Interviewer: The target is riboflavin kinase from Candidatus Altarchaeales, and the binder is a 73-residue minibinder.

Target sequence: MKIFTMKFKGTVASGLKEGAYYVEIYKEKIKNILGIVPFPGTLNLKCDKDVCAEIFDGLKNLKFKEIDGFDGLKGVRFIKCVIKKEKRTDAWIVIPEIRKHNFVEIISDVCLRKELKLKDRDEVSIFFVLNGNLLMFKSHYFQNEILKIS

Starting binder: SKLKEFNKQFIQYLLKQAKEIKDKKIREKIIKTLEKLKKENDEATSEKGLKKILDKLIDVALFIAEVLDEENN

Computed backbone of the complex, before any changes:
């Protein structure tokens, strides 16, 4: 079993407002499974297609929080992370059942743009824990190989 | 249980990582937290309790990674 602490650098994408609508739809279920009252919005981070694919594929190997599909809506998964520019805050990476390859979506109990004083095109660091194949992440991320269990 | 053993191995790894932290106050606080989690994991009797410990271990892992990144960059 191999566990990695991953560091991903993302670039803040220009404002997309559909995230607030979906956060409000899932709000009560998010409260129940994450224990937070979510700010009605997502922070969207650009990554290239290969980086986004590796993040989504790698997350299947660790415990995630999940909302099953309901009322014609698709399911969604959440992975705990830390997002940081100068200061840090706790957040959750959003993994929709039908994924968007161009963006990593982040939610929190605070407005991340205000909390971290973010503008479009700013770079932020995201730390998350992954259990997976080391070769998957060699070329795209600064990462620490953490655990090799014999 | 498999989760209990996974948590034990994760804690041992995090203790090794924590020892690399240069800031003594941060290092000692993290080690104390991990020793407390080790005791809680050993005493846990339910899968729910073990999953809560895993959640805390993930938080500690992220904090250690952030501290080491700052100290080494």
């Amino acid at each position: 079993m191999k566990i990695f602490t991953m560091k991903f650098k993302g670039t803040v994408a220009s404002g997309l407002k559909e995230g607030a609508y979906y956060v409000e739809i899932y709000k009560e279920k998010i409260k129940n499974i994450l224990g937070i009252v979510p700010f009605p919005g997502t922070l969207n981070l650009k990554c290239d297609k290969d980086v986004c694919a590796e993040i989504f594929d790698g997350l299947k190997n660790l415990k995630f929080k999940e909302i099953d599909g309901f009322d014609g809506l698709k399911g969604v998964r959440f992975i705990k992370c830390v997002i940081k520019k100068e200061k840090r805050t706790d957040a959750w990476i959003v993994i929709p059942e039908i994924r968007k390859h161009n963006f990593v979506e982040i939610i929190s109990d605070v407005c991340l743009r205000k909390e971290l004083k973010l503008k479009d095109r700013d770079e932020v660091s995201i730390f998350f824990v992954l259990n997976g194949n080391l070769l998957m992440f060699k070329s795209h991320y600064f990462q620490n190989e953490i655990l090799k269990i014999s | 249980s498999k989760l209990k053993e996974f948590n034990k191995q994760f804690i041992q790894y995090l203790l090794k990582q924590a020892k690399e932290i240069k800031d003594k106050k941060i290092r000692e606080k993290i080690i104390k937290t991990l020793e407390k989690l080790k005791k809680e994991n050993d005493e846990a009797t339910s899968e729910k309790g073990l999953k809560k410990i895993l959640d805390k271990l993930i938080d500690v892992a992220l904090f250690i990674a952030e501290v080491l990144d700052e100290e080494n960059n």

What is the site like?

Designer: It is mostly strands, where the target's nonpolar Ile3, Val82, Phe127 and Val129 lie among the positively charged Lys7, Lys65, Lys80, Lys84 and Arg88. The binder meets it with helices 1 and 3. Every structure here, and every gain, loss or tie, is a computational estimate rather than a measurement. Each design is made from, and compared with, the best so far, called the template.

Interviewer: Is Q9T/L62Y beneficial, detrimental or neutral?

Designer: Strongly detrimental, by prediction. In the template, binder Gln9 on helix 1 touches target Ile149, while Leu62 on helix 3 nestles against target residues 80 to 82 and 127 to 129. The variant has no reliable placement. Tyrosine may be too bulky for that spot, though either substitution could be responsible.

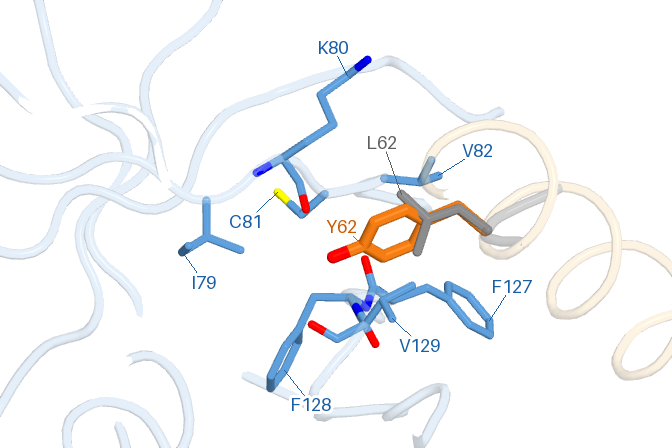
L62Y laid onto the earlier pose near target Lys80, Val82 and Phe127, with the old side chain gray, the new one orange and target residues blue. Only one of the repeated predictions is pictured each time, with dashes for its possible hydrogen bonds; some don't hold up in repeat predictions, and the text doesn't count them.

Interviewer: After I58M/E66D, how well does the binder bind?

Designer: Probably far less well, as the prediction finds no dependable pose. On helix 3 of the template, Ile58 rests on target Lys80, and Glu66 forms salt bridges with target Lys84 and Arg88. Aspartate has less reach and methionine is more flexible, but their effects can't be separated.

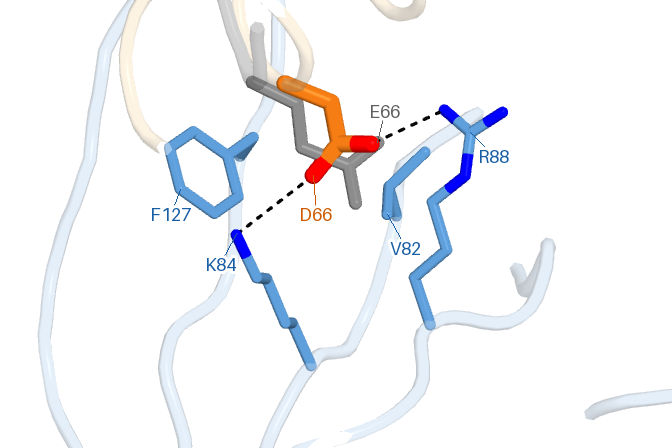
E66D beside target Lys84 and Arg88.

Interviewer: Does Y13R/E66K improve on the template?

Designer: No, predicted binding declines sharply, with no trustworthy pose. Binder Tyr13 on helix 1 had lain against target Ile146 and Leu147, and Glu66 had paired with two positive residues. Both substitutions add positive charge facing a lysine-rich site, so repulsion is plausible.

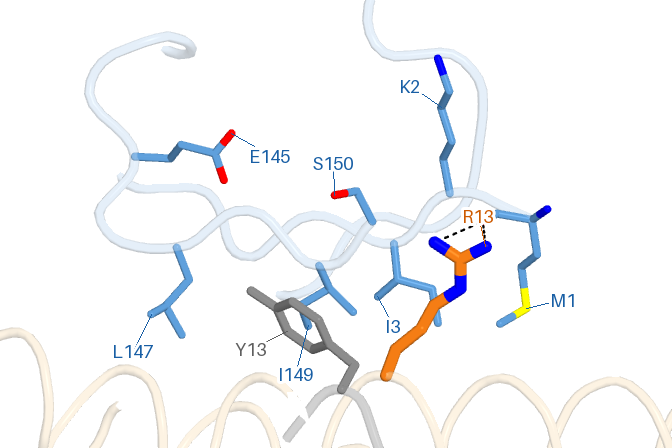
Y13R near target Ile3, Leu147 and Ile149.

Interviewer: Does F6L/E66Y leave binding unchanged?

Designer: No, predicted binding goes up, and this becomes the template. Leu6 on helix 1 keeps the contacts with target Met1 and Ile3. Tyr66 still lies against target Lys84 and Arg88 without the salt bridges, suggesting those are dispensable. Elsewhere, binder Tyr13 gains a hydrogen bond to the backbone of target Thr5 and leaves target Leu147. Neither substitution can claim the gain alone.

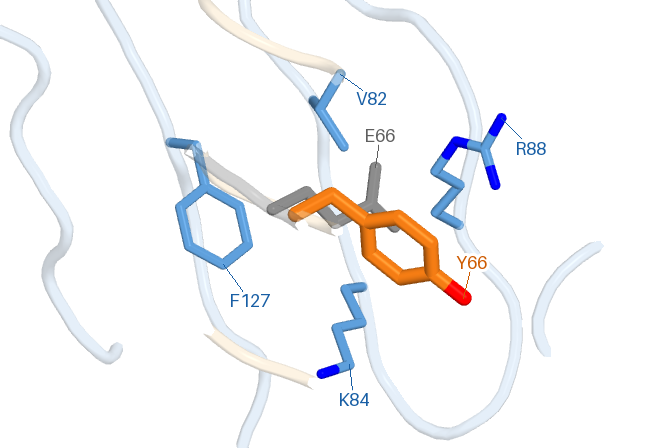
E66Y with target Val82, Lys84, Arg88 and Phe127.

Interviewer: Does Y66V weaken the interaction?

Designer: No, the modelled interaction tightens, and Val66 is carried forward. It retains target Lys84 and Arg88 and adds Val82 and Phe127, so a compact, branched side chain seems to fit this nonpolar patch better than the ring. Nearby, binder Glu70 gains contact with target Lys84 and a salt bridge to Arg88.

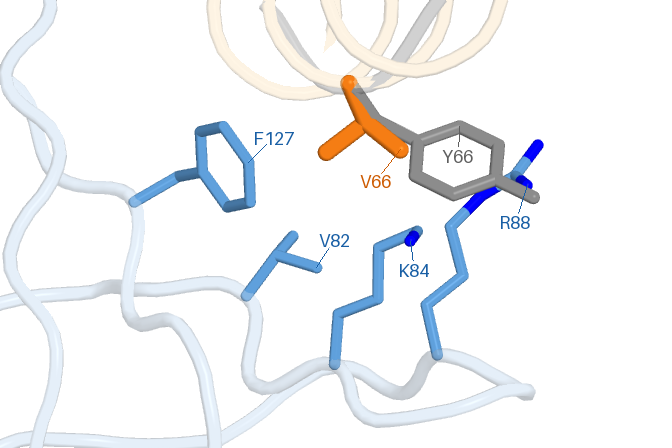
Y66V with target Val82, Lys84, Arg88 and Phe127.

Interviewer: Assume L62M/E70Y is introduced. Is binding predicted to drop?

Designer: Yes, steeply. Met62 keeps most of leucine's neighbours but loses target Val129. Tyr70, on helix 3, gives up target Lys84 and Arg88 and finds no lasting partner. The salt bridge from binder Asp55 to target Lys65 also goes. Lost packing and lost charge pairing may both contribute.

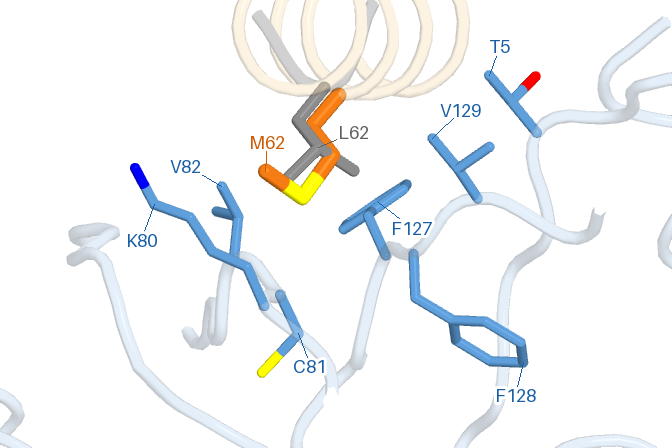
L62M among target Val82, Phe127 and Val129.

Interviewer: Which label fits K51F: beneficial, detrimental or neutral?

Designer: Neutral in the prediction, so the template stays. Neither lysine nor phenylalanine holds a steady target contact from this helix 3 position. Contacts appear elsewhere, including binder Phe10 with target Val129, but bring no clear advantage.

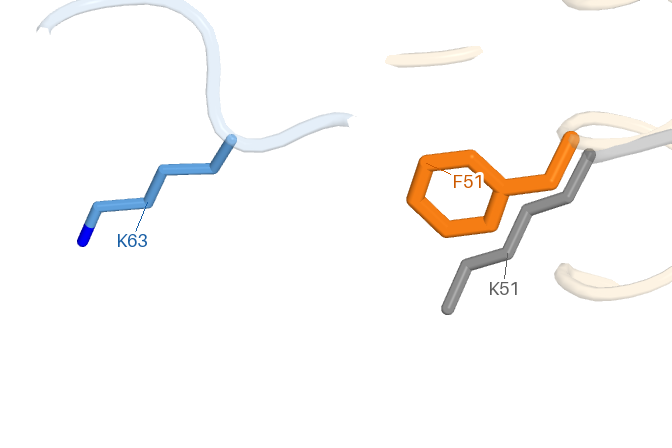
K51F near target Lys63.

Interviewer: How well does the binder bind after A65W/E70Y?

Designer: Much less well, the prediction suggests, and no convincing pose emerges. In the template, the small Ala65 on helix 3 sits against target Thr5, where tryptophan may not fit. Tyr70 also removes the charge that pairs with target Arg88, so the cause is ambiguous.

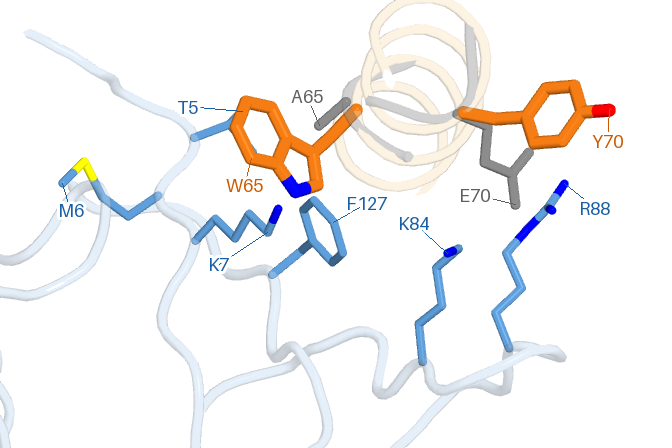
A65W/E70Y laid onto the earlier pose near target Thr5, Lys84 and Arg88.

Interviewer: Compared with the template, does F10S/A61L bind better?

Designer: No, computed binding falls a long way. On helix 1, Phe10 rests on target Ile3, whereas serine only grazes Leu147. On helix 3, Ala61 just brushes target Thr5 and Val129, while leucine presses on Val129 and Ile146. Either that added packing fails to replace the ring, or the extra bulk may itself be costly.

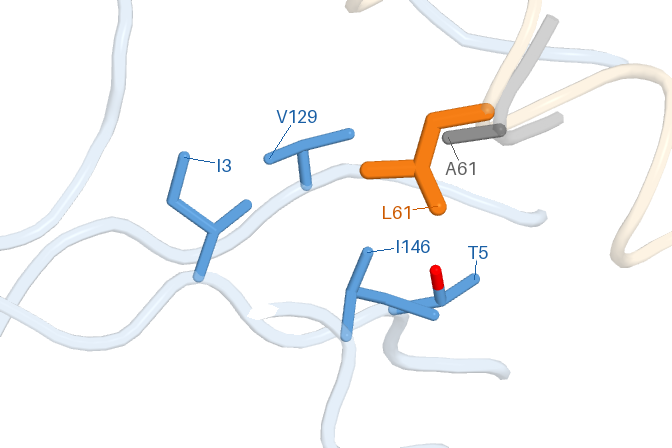
A61L near target Thr5, Val129 and Ile146.

Interviewer: Is binding unchanged by Y13Q/K51E?

Designer: No, it is predicted to rise, making this the template. Tyr13 had by now only a glancing contact with target Ile3, whereas Gln13 hydrogen-bonds to that residue's backbone. Position 51, previously unengaged, makes a backbone hydrogen bond to Lys63 in a target loop. The pose shifts, bringing binder Leu54 and Ile58 against that lysine and Asp55 into a salt bridge with it. Negative charge probably suits this region, but the credit belongs to the pair.

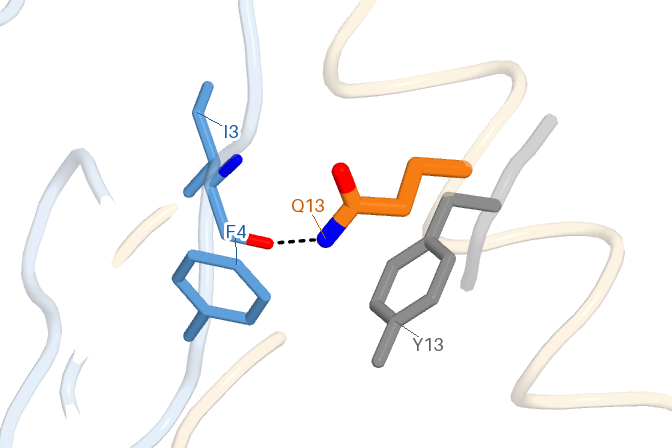
Y13Q beside target Ile3 and Phe4.

Interviewer: Does A65M weaken the interaction?

Designer: Yes, the modelled interaction is weaker. Methionine keeps alanine's contact with target Thr5 and adds Phe127 and Glu145, so the contacts don't explain the loss. Perhaps a small residue lets the helix sit more comfortably against the strands.

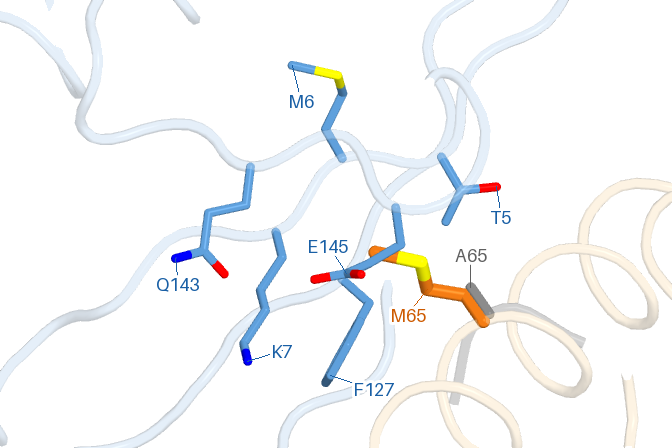
A65M with target Thr5, Phe127 and Glu145.

Interviewer: Suppose K29R/A65M is introduced. Is binding expected to drop?

Designer: Yes, it is expected to drop. Position 29 on helix 2 has no stable target contact as lysine or arginine, while Met65 touches target Thr5 and Phe127. Since A65M is unfavorable alone, it is the likelier cause.

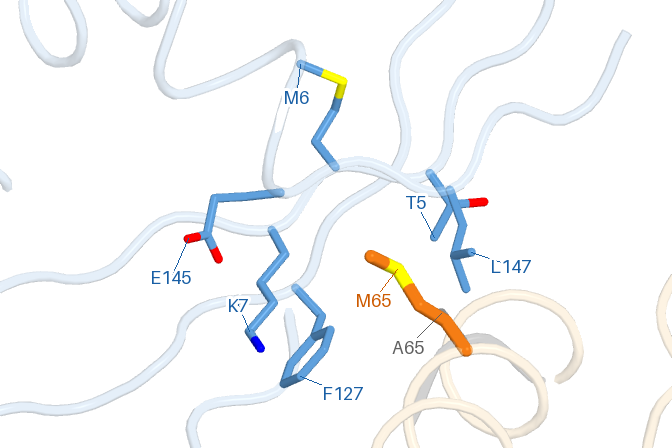
A65M near target Thr5, Lys7 and Phe127.

Interviewer: Would you call V66E beneficial, detrimental or neutral?

Designer: Highly detrimental to predicted binding. Glu66 forms a salt bridge with target Arg88 but loses valine's contacts with Val82 and Phe127. Binder Glu70 meanwhile switches its bridge from target Arg88 to Lys84. This single substitution suggests that nonpolar packing is worth more at position 66 than a charge pair.

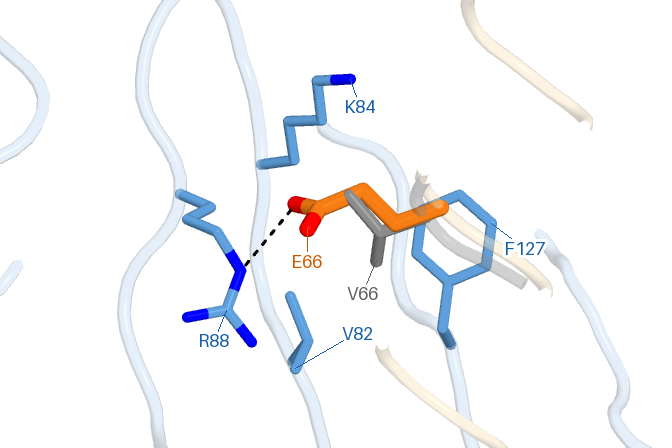
V66E with target Val82, Lys84, Arg88 and Phe127.

Interviewer: After L6F, how well does it bind?

Designer: About as well as before, by prediction, so Leu6 stays. Both side chains cover target Met1 and Ile3, and phenylalanine also reaches the target's own Leu62. That tolerance hints that E66Y drove the earlier F6L/E66Y gain, although the template has changed since.

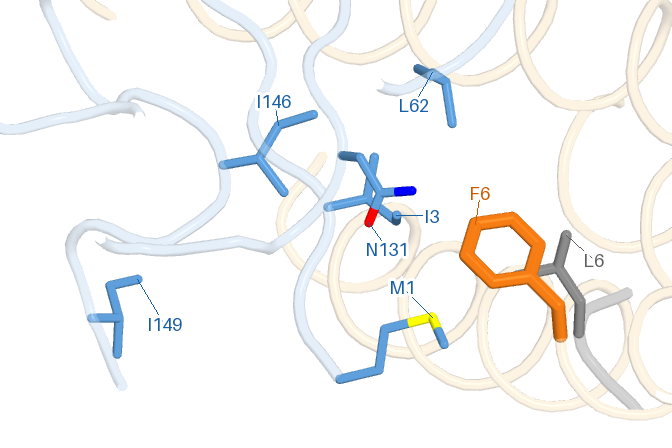
L6F beside target Met1, Ile3 and Leu62.

Interviewer: Does V66A/E70F improve binding over the template?

Designer: No, predicted binding declines greatly. Ala66 touches only target Arg88, losing Val82, Lys84 and Phe127. Phe70 merely skims target Lys84 and cannot form glutamate's salt bridge. Alanine looks too short for the patch, but both substitutions remove interactions.

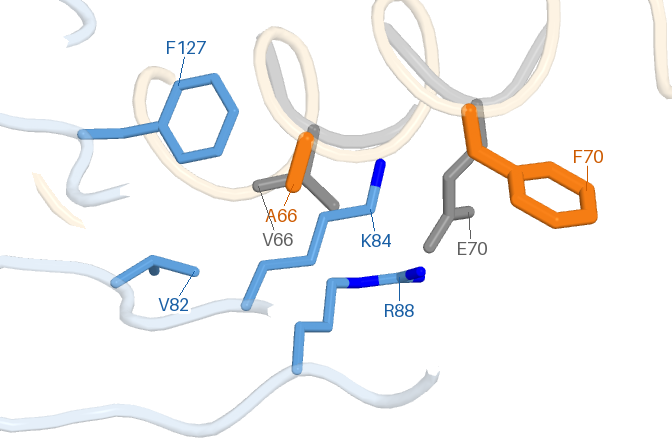
V66A/E70F with target Val82, Lys84, Arg88 and Phe127.

Interviewer: Does L54I/D69H leave binding where it is?

Designer: No, computed binding goes down. Both positions are on helix 3. Ile54 touches target Lys63 as leucine does. His69 stays against target Lys7 and Phe127 but lacks aspartate's salt bridge to Lys7. That is the visible loss, though isoleucine's lower preference for helices could also matter.

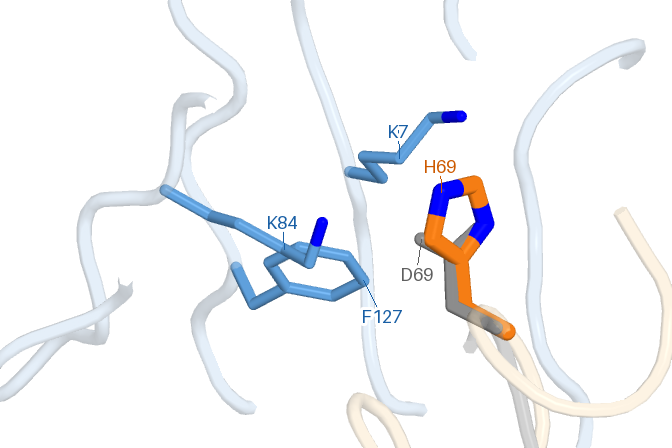
D69H near target Lys7, Lys84 and Phe127.

Interviewer: Is the interaction weakened by L62K?

Designer: Yes, severely in the model. Binder Lys62 loses leucine's packing with target Val82 and Phe127 and puts a positive charge near target Lys80. The pose shifts, breaking binder Gln13's hydrogen bond and Asp55's bridge to target Lys65. Repulsion and a poorer nonpolar fit probably act together.

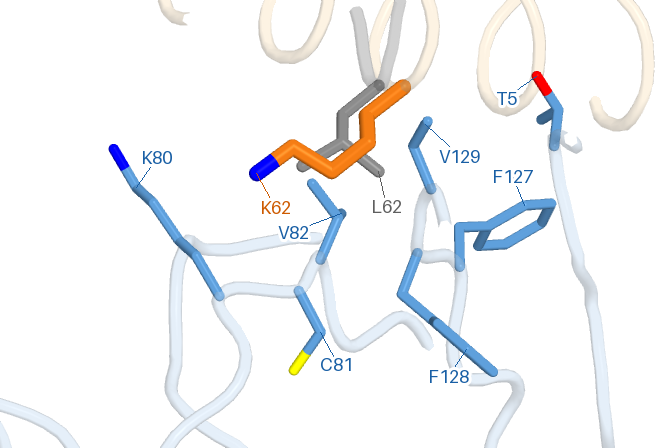
L62K among target Lys80, Val82, Phe127 and Val129.

Interviewer: With Q9M/L62E, is binding predicted to drop?

Designer: Yes, by a wide margin, with no reliable pose. In the template, binder Gln9 touches target Met1, and Leu62 fills its largely nonpolar site. Glutamate might seem a partner for target Lys80, but burying a charge there is probably costly. A contribution from Met9 can't be excluded.

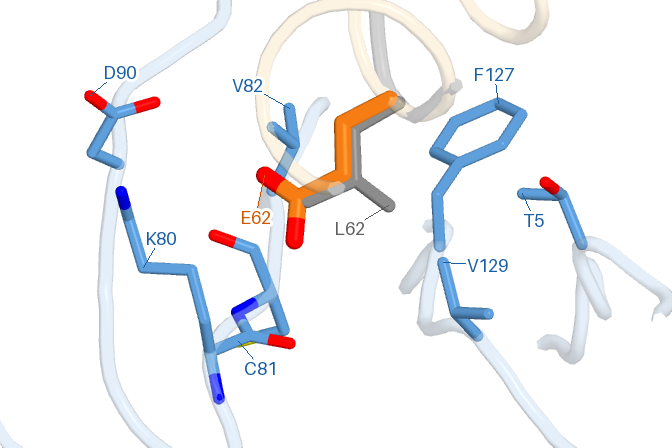
L62E laid onto the earlier pose near target Lys80, Val82 and Phe127.

Interviewer: Which design comes out best overall?

Designer: The one carrying F6L/Y13Q/K51E/E66V relative to the start. It is predicted to bind far better, and its interface is modelled with confidence.

Final binder: SKLKELNKQFIQQLLKQAKEIKDKKIREKIIKTLEKLKKENDEATSEKGLEKILDKLIDVALFIAVVLDEENN

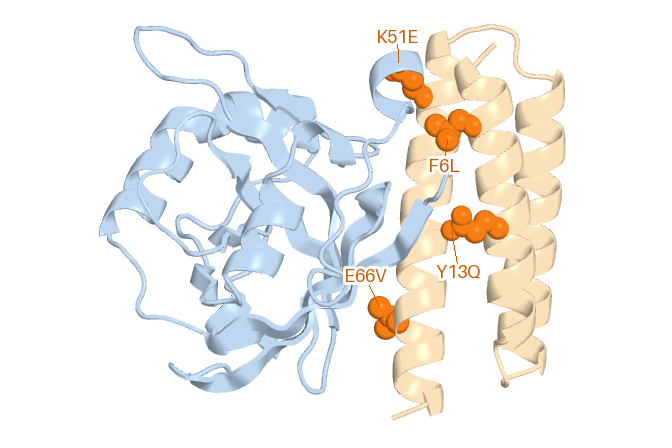
The whole final complex, with the target pale blue, the binder pale orange and the side chains changed by F6L/Y13Q/K51E/E66V as orange spheres.

Interviewer: What does this target want from a binder?

Designer: The predictions favor a snug nonpolar centre on helix 3, with Leu62 and Val66 against target Val82 and Phe127, and a small Ala65 over target Thr5. Around it they favor acidic side chains: binder Asp55 pairs with target Lys63 and Lys65, Asp59 with target Lys80, Asp69 with target Lys7, and Glu70 with target Arg88.

On helix 1, leucine or phenylalanine at position 6 joins Phe10 in covering target Ile3. Gln13 and Glu51 are favored together, with hydrogen bonds to the target's first strand and its Lys63 loop.

The clearest things to avoid are lysine at binder position 62, glutamate at 66 and methionine at 65. Designs that replace Phe10, Asp69 or Glu70 also fare worse, though always alongside another substitution. Overall, the predictions favor keeping the centre nonpolar and closely fitted, with negative charges around its rim.